The target is ribosomal-protein-alanine N-acetyltransferase from Nocardia.

Target sequence: MTTDAETVLYREPTRADLPDIQMIDSAAFRDRYPLFVLRQLLVADSSRCVVAVEPGDDEDRLVGYALTMMGEGSRAWLISLAVSPDRRGRGYGRGLLDRSVSTCRRKGDADEVCLTVDPRNLAAYSLFSDFGFVLYDHEERYFGDNEPRDVLAYKLLSLR

Starting binder sequence: MKISEFRKILKKLEKLIKKFNKYLDKGNIEDFDDYIDNGDEDEEVPEEAVKIYYKIKKLIEELR

A model of the two together, with the target as the first chain:
Amino acid sequence: MTTDAETVLYREPTRADLPDIQMIDSAAFRDRYPLFVLRQLLVADSSRCVVAVEPGDDEDRLVGYALTMMGEGSRAWLISLAVSPDRRGRGYGRGLLDRSVSTCRRKGDADEVCLTVDPRNLAAYSLFSDFGFVLYDHEERYFGDNEPRDVLAYKLLSLR
Amino acid sequence: MKISEFRKILKKLEKLIKKFNKYLDKGNIEDFDDYIDNGDEDEEVPEEAVKIYYKIKKLIEELR
């Protein structure tokens, strides 16, 4: 019998997790990632990706995910992070973020973890800011469009 | 613009995904990779969605 005391587990995803990742993505975002996109991002480097899992009696439940990729200039990029809407407020977003950053630190090939965020998404901005991400660059418009994006960064390595 | 090429690719990817999703909101194709590989010619998919699919796959390859 599985205990009712929830112990969230964080682990590397496999391809078998893709349907659940897609379900979380679709529930969390208006502009969801199609399955083929999620598959391609996961296959690119699953070792920088993480899922949050609640153990269950019959089967475990995937409640959140984070996808991270290496980019140029010793920057890792957190591409997507989401938690099931009915499981928010339990610290899973922070846990996913912590694991993503810790993985990049352990691998040692990145100086920082970066992300882009709509500055009007106050919940996401608070999560990243409270964790220690700081504004790296801000572009209010690109050719006059009103879709602002901020680049936030978390330094892994101190340069002198 | 001082933004890295990676950020530029991510922005373009985001825009293409929004366009792609507009074509699929009315469809019943959940796995477009499978559709491309094994799809029945009876399924109606706009040519534009297929073009965007390949553009997206190419952009994601460029992130590596």
């Amino acid at each position: 019998m599985t205990t009712d005391a929830e112990t969230v587990l964080y682990r590397e995803p496999t391809r078998a997790d893709l349907p659940d990742i897609q379900m979380i993505d679709s529930a969390a975002f208006r502009d969801r990632y199609p399955l083929f996109v999620l598959r391609q991002l996961l296959v690119a480097d699953s070792s920088r990706c993480v899922v949050a899992v609640e153990p269950g009696d019959d089967e475990d439940r995937l409640v959140g995910y984070a996808l991270t990729m290496m980019g140029e200039g010793s920057r890792a990029w957190l591409i997507s992070l989401a938690v099931s809407p009915d499981r928010r407020g339990r610290g899973y977003g922070r846990g996913l973020l912590d694991r993503s950053v810790s993985t990049c630190r352990r691998k040692g090939d990145a100086d920082e973890v970066c992300l882009t965020v709509d500055p009007r998404n106050l919940a996401a901005y608070s999560l990243f800011s409270d964790f220690g991400f700081v504004l790296y660059d801000h572009e209010e418009r690109y050719f006059g469009d009103n879709e602002p994006r901020d680049v936030l960064a978390y330094k892994l390595l101190s340069l002198r | 613009m001082k933004i890295s090429e990676f950020r530029k690719i991510l922005k373009k990817l985001e825009k293409l995904i929004k366009k792609f999703n507009k074509y699929l909101d009315k469809g019943n194709i959940e796995d477009f990779d499978d559709y491309i590989d094994n799809g029945d010619e009876d399924e109606e998919v706009p040519e534009e969605a297929v073009k965007i699919y390949y553009k997206i796959k190419k952009l994601i390859e460029e992130l590596r």

Nothing here is measured in a lab: every structure and outcome is a computed prediction.

The starting binder is the first reference. With the edits Phe6Val, Phe20Lys and Arg64Lys, predicted binding is greatly reduced. In the reference, binder Phe6 lies against target Gly71, Trp77 and Ile79, Phe20 against target Pro34 and Phe36, and Arg64 against target Ala44. The variant has no reliable modelled placement, but removing aromatic rings from two separate hydrophobic patches is a plausible cause.

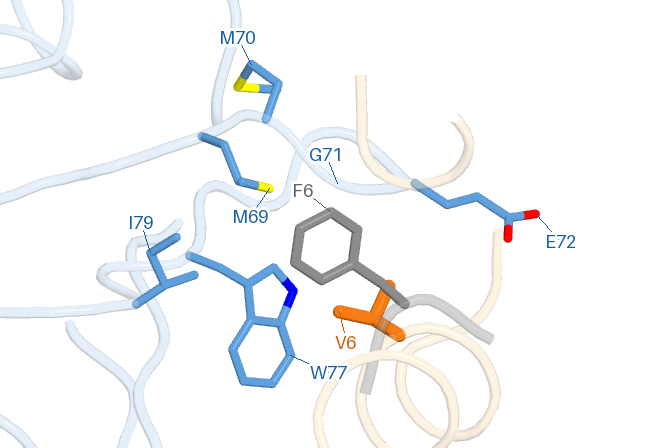
Phe6Val near target Met69, Trp77 and Ile79, with the old side chain gray, the new one orange and target residues blue. Throughout, dashed lines are the polar contacts of just the one model drawn; the text counts only contacts that most of the models share.

Lys18Asn, Asp31Glu and Leu63Tyr together are expected to hurt badly. Binder Lys18 normally forms salt bridges with target Asp31 and Glu147, the binder's own Asp31 pairs with target Arg39, and Leu63 rests on target Met69. Asparagine gives up the positive charge, and the other edits add length or bulk. The modelled complex is too uncertain to show which matters.

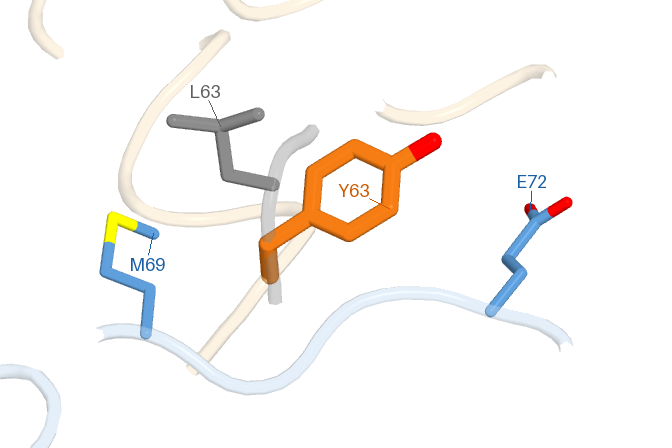
Leu63Tyr beside target Met69 and Glu72.

A variant with Arg7His, Lys57Ile and Ile60Val underperforms in silico. On binder helix 1, His7 stays against target Trp77 and hydrogen-bonds to Tyr142, but loses arginine's contacts with target Val151 and Asp137. On helix 3, Ile57 lacks the backbone hydrogen bond to target Gln40, and the shorter Val60 no longer reaches target Val37. These losses seem to outweigh added contacts at binder Phe6.

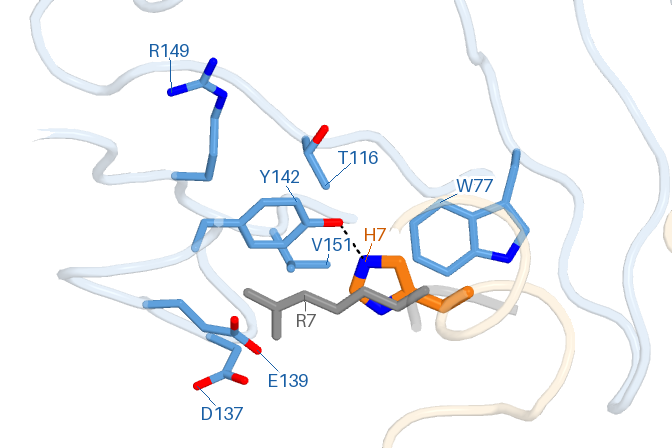
Arg7His among target Trp77, Asp137, Tyr142 and Val151.

Predicted binding falls sharply with Asp31Ile, Asp33Val and Leu63Ile, and the binder cannot be placed with confidence. In the reference, both binder aspartates form salt bridges with target Arg39, while touching target Leu35 and Phe36 respectively. Hydrophobic replacements would leave that arginine without either partner, though the altered branching at binder position 63 may also contribute.

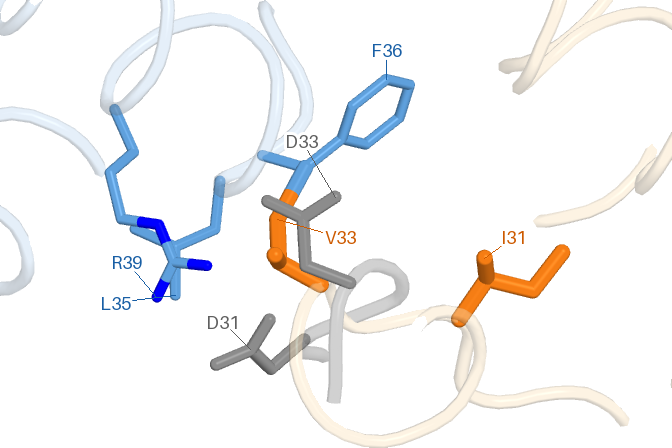
Asp33Val and Asp31Ile beside target Leu35, Phe36 and Arg39.

The pair Asp31Glu and Ile60Ala is expected to hurt considerably. Glutamate keeps the charge that faces target Arg39 but extends it by one carbon, while alanine removes most of the side chain that meets target Val37 and Gln40. With no dependable model of the complex, either remains a possible cause.

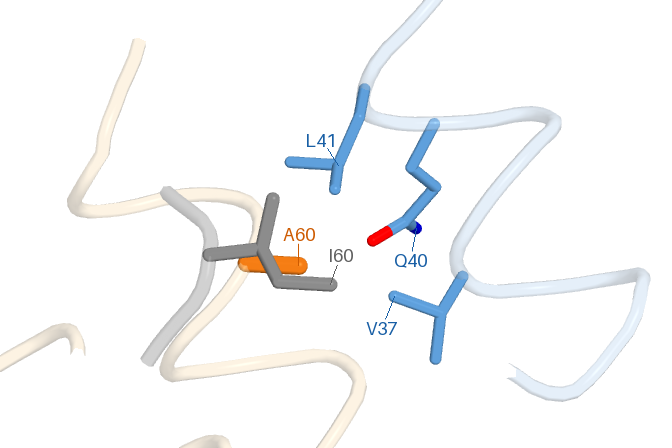
Ile60Ala near target Val37, Gln40 and Leu41.

Combining Glu5Lys, Arg7Phe and Glu14Gln outperforms the reference in silico. Binder Phe7 gives up the salt bridge to target Asp137 but adds Tyr142 to its contacts with target Trp77 and Val151, a largely aromatic patch that should suit a nonpolar side chain. Binder Gln14 hydrogen-bonds to target Tyr33 and Tyr142 and touches Phe143, where glutamate had no lasting contact. The backbones of binder Lys5 and Phe6 now hydrogen-bond to target Glu72, and farther along helix 1, Leu24 meets target Pro34 and Asp25 pairs with target Arg32. The three edits share the credit, and this variant becomes the reference.

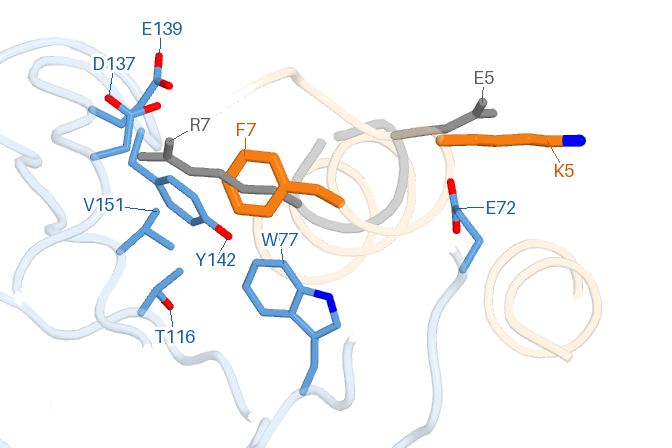
Arg7Phe and Glu5Lys with target Glu72, Trp77, Tyr142 and Val151.

With Lys57Ser and Leu59Val, predicted binding is reduced. Binder Ser57 can hydrogen-bond to target Gln40 but loses the packing that lysine's long chain makes against Gln40 and Phe36. Binder position 59 stays off the interface, so the lost packing is the more direct explanation. The salt bridge from binder Lys18 to target Glu147 also disappears.

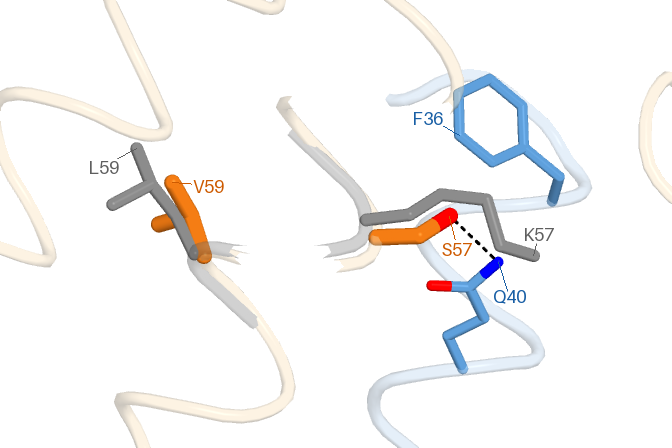
Lys57Ser and Leu59Val with target Phe36 and Gln40.

Phe6Leu, Asp25Tyr and Leu63Tyr are expected to hurt substantially as a set. Binder Leu6 keeps target Gly71 and Trp77 but loses Met69, and binder Tyr63 only grazes that same methionine. Binder Tyr25 forfeits the salt bridge to target Arg32. Thinner cover on target Met69 and a lost ion pair could both explain the drop.

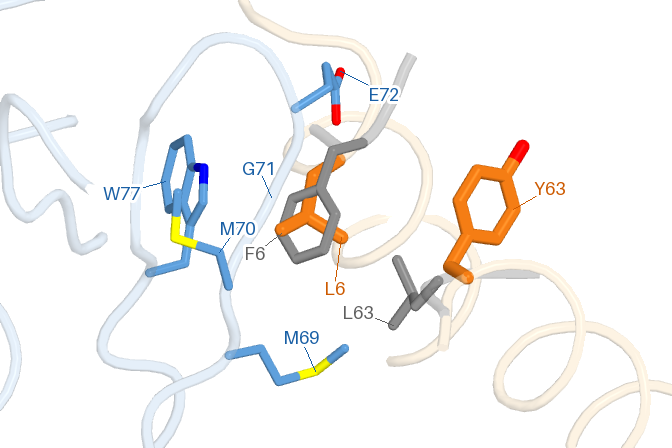
Phe6Leu and Leu63Tyr around target Met69, Gly71 and Trp77.

For Ile3Asp, Lys26Glu and Ile52Leu, predicted binding is improved. None of these binder positions holds a persistent target contact before or after, so the contacts do not explain the gain. All three edits are carried into the new reference.

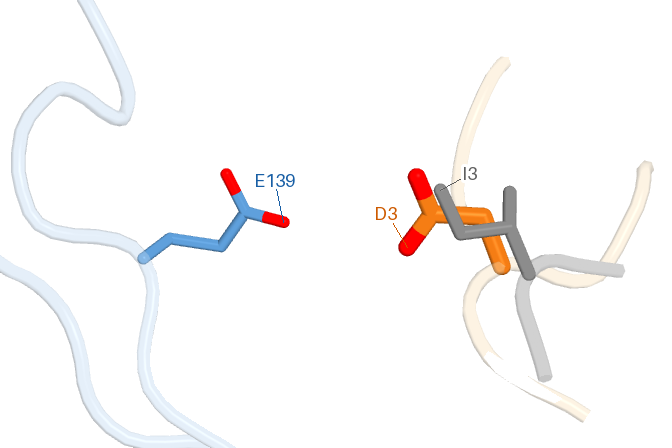
Ile3Asp shown with target Glu139.

The variant carrying Asn21His and Asp33Glu underperforms by a wide margin in silico. Binder His21 preserves the hydrogen bond to the backbone of target Arg32 and adds contact with that residue and target Asp31. Binder Glu33 still meets target Phe36 and Arg39. However, binder Lys18 loses its packing against target Asp31, as does Lys57 against target Gln40, so the larger side chains may disturb the fit nearby.

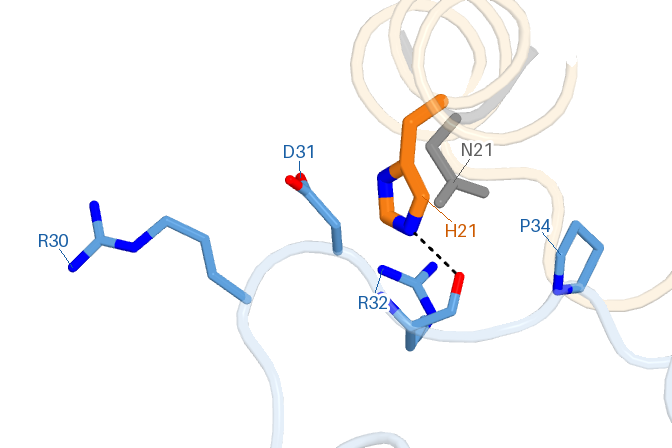
Asn21His beside target Arg30, Asp31, Arg32 and Pro34.

Introducing Leu24Met, Tyr53Phe and Leu63Glu strongly reduces predicted binding. Binder Met24 leaves target Arg32 and Pro34, and the charged Glu63 leaves the nonpolar target Met69. Binder Phe53 still lies against target Phe36. The binder's Asp31 also loses target Leu35 and Arg39, which suggests that the disruption spreads beyond the edited sites.

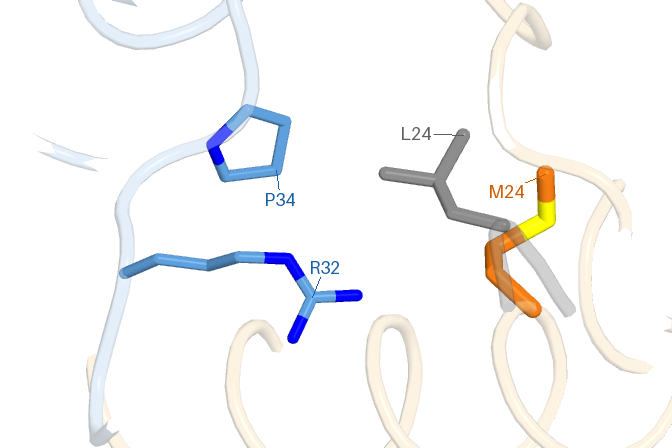
Leu24Met near target Arg32 and Pro34.

Phe6Leu with Gln14Ile is expected to hurt. Binder Leu6 retains the reference's contacts with target Gly71, Glu72 and Trp77, though with a smaller, non-aromatic surface. Binder Ile14 touches target Tyr33 and Phe143, but its side chain cannot make glutamine's hydrogen bond to Tyr142. That missing bond is the clearest difference, although neither edit is tested alone.

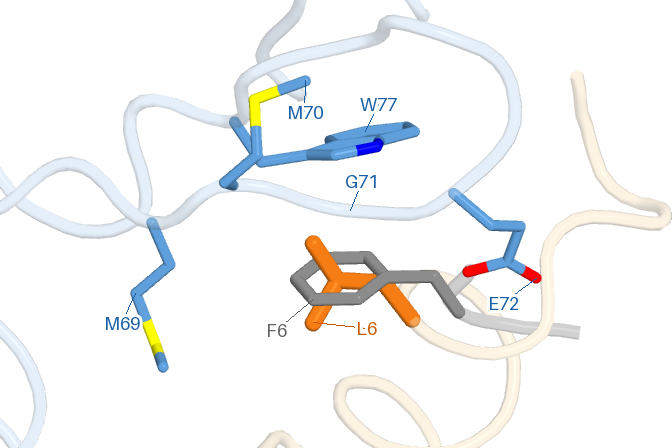
Phe6Leu with target Met69, Gly71, Glu72 and Trp77.

In silico, the combination of Phe6His, Ile17Val and Leu24Pro underperforms. The more polar binder His6 turns to target Glu72 and loses Trp77, while the shorter Val17 loses target Val37. Binder Pro24 replaces packing on target Arg32 and Pro34 with a backbone hydrogen bond to Arg32. Proline may also distort the end of helix 1, where neighbouring Asp25 loses its salt bridge to target Arg32 and Gly27 picks up new hydrogen bonds.

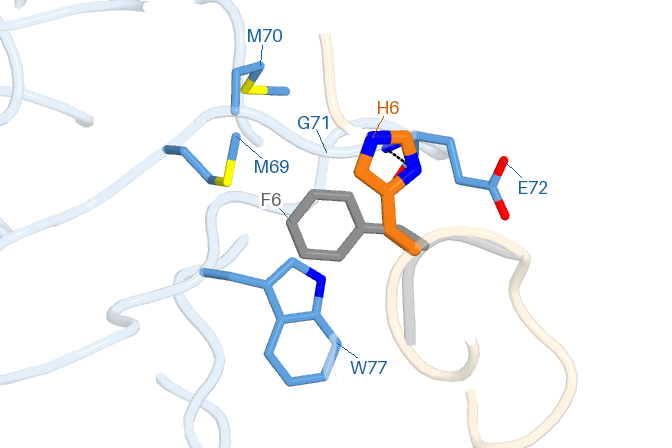
Phe6His with target Gly71, Glu72 and Trp77.

Phe7Leu and Asn28Gly together are expected to help. Binder Leu7 keeps target Trp77 and Tyr142 while giving up Thr116 and Val151, and neighbouring Phe6 regains target Ile79. The smaller side chain may let helix 1 settle differently. Binder Gly28 stays clear of the target but could ease the loop after that helix, so the source of the gain is uncertain. This variant is now the reference.

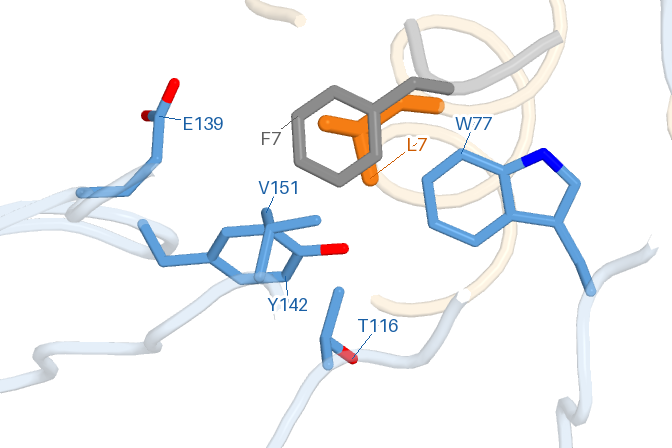
Phe7Leu among target Trp77, Thr116, Tyr142 and Val151.

Predicted binding drops steeply with Leu10Ile, Asp33Lys and Glu61Lys. Binder positions 10 and 61 have only marginal target contact either way. Binder Lys33, however, puts a positive charge where aspartate paired with target Arg39, and it withdraws from both Arg39 and Phe36. This charge reversal is the likeliest cause.

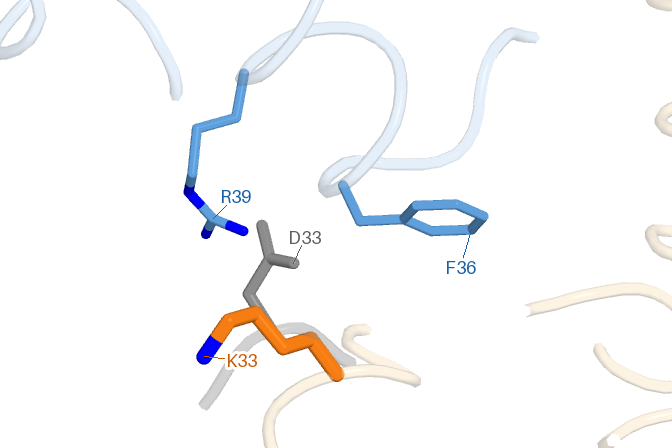
Asp33Lys beside target Phe36 and Arg39.

Ile17Tyr paired with Asp25Asn heavily underperforms in silico. Binder Tyr17 keeps target Tyr33 and Pro34 but trades the nonpolar Val37 for the charged target Asp31 and Arg32. Neutral binder Asn25 cannot keep the salt bridge to that arginine. Touching more residues apparently does not compensate for poorer chemical matches.

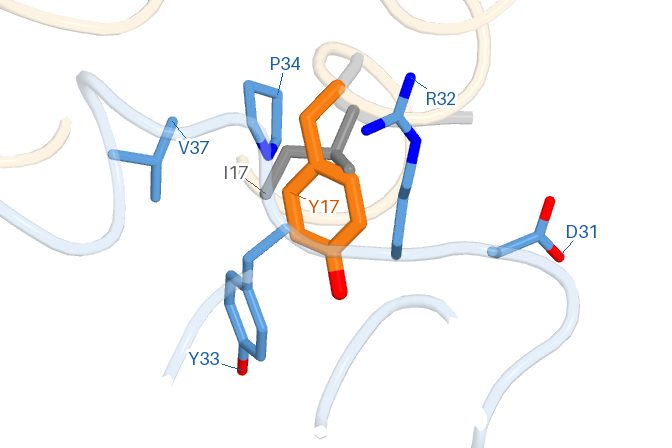
Ile17Tyr with target Arg32, Tyr33, Pro34 and Val37.

The edits Leu7Ser, Lys18Ala and Phe20Tyr are expected to hurt a great deal. Binder Ser7 hydrogen-bonds to target Tyr142 but no longer covers Trp77, and binder Met1 loses its hold on target Arg75, Trp77 and Val151. Binder Ala18 abandons target Phe143 and the salt bridge to target Asp31. Binder Tyr20 keeps phenylalanine's contacts, which points to the two shortened side chains as the main problem.

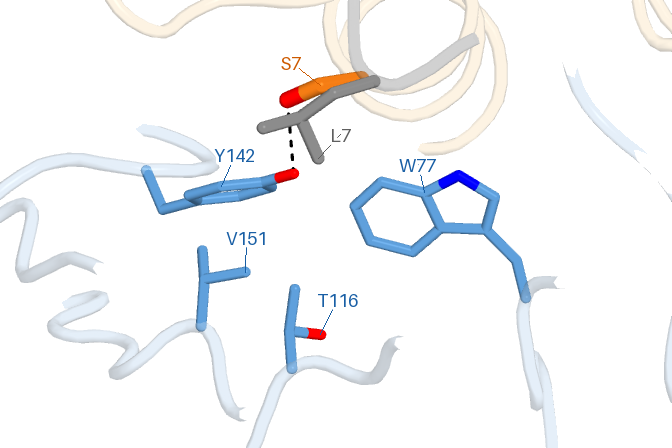
Leu7Ser near target Trp77, Tyr142 and Val151.

Making Lys11His, Gln14Glu and Glu30Ser reduces predicted binding. Binder His11 touches target Tyr142 and Phe143 and hydrogen-bonds to the backbone of Tyr142, but loses the salt bridge to target Glu139. Binder Glu14 bonds to target Tyr33 instead of Tyr142, and Ser30 loses the hydrogen bond to target Gln22. The result fits a preference for glutamine at binder position 14, without isolating it.

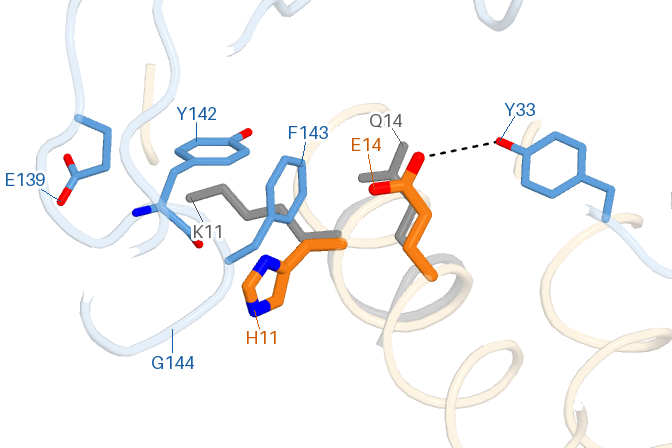
Lys11His and Gln14Glu with target Tyr33, Glu139, Tyr142 and Phe143.

With Met1Gln, Phe6Trp and Leu7Phe, predicted binding is essentially unchanged. Binder Gln1 retains only target Tyr136, whereas Trp6 spreads over target Met69 to Glu72 and Trp77 while losing Ile79. Binder Phe7 adds target Thr116, and Lys2 gains a salt bridge to target Asp137. Gains and losses may cancel, and the reference stays.

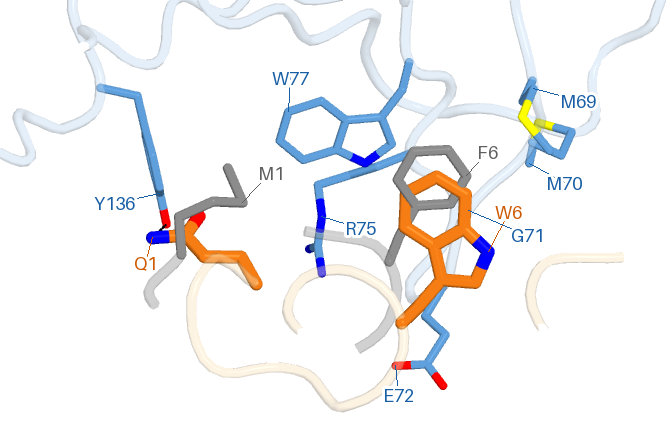
Phe6Trp and Met1Gln with target Met69, Arg75, Trp77 and Tyr136.

The best design overall is this reference, which differs from the start by Ile3Asp, Glu5Lys, Arg7Leu, Glu14Gln, Lys26Glu, Asn28Gly and Ile52Leu. Its predicted binding is greatly improved, and its interface is modelled with confidence.

Final binder sequence: MKDSKFLKILKKLQKLIKKFNKYLDEGGIEDFDDYIDNGDEDEEVPEEAVKLYYKIKKLIEELR

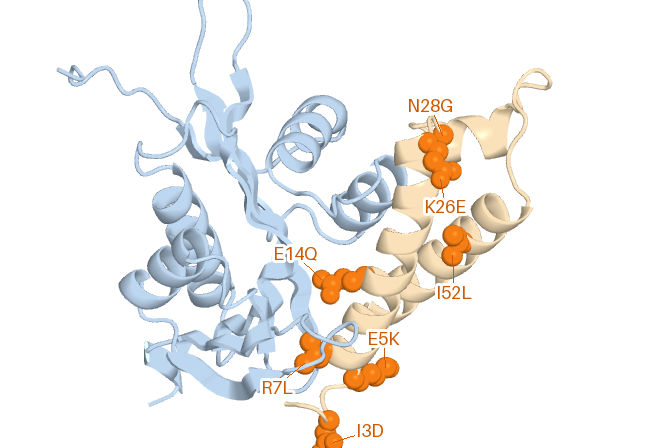
The whole final complex, with the target pale blue, the binder pale orange and the side chains that differ from the start as orange spheres.

Because edits always come in groups, preferences at single positions are inferences. The predictions favor a binder that covers two hydrophobic areas. Around target Trp77, Met69 and Tyr142, they favor a large nonpolar aromatic at binder position 6, leucine or phenylalanine at 7, and leucine at 63. Around target Pro34, Phe36 and Val37, they favor keeping binder Ile17, Phe20, Leu24 and Ile60, along with the long chain of Lys57.

Among polar contacts, the predictions favor short acidic side chains at binder positions 31 and 33 for target Arg39, and aspartate at 25 for target Arg32. They also favor lysines at binder positions 11 and 18 for target Glu139 and Asp31, glutamine at 14 for target Tyr142, and asparagine at 21 for the target backbone. They argue against shrinking binder positions 6, 17 and 60, placing small polar residues at 7, and removing or reversing the paired charges. Even conservative swaps such as aspartate to glutamate at binder positions 31 and 33 appear only in variants with much weaker predicted binding.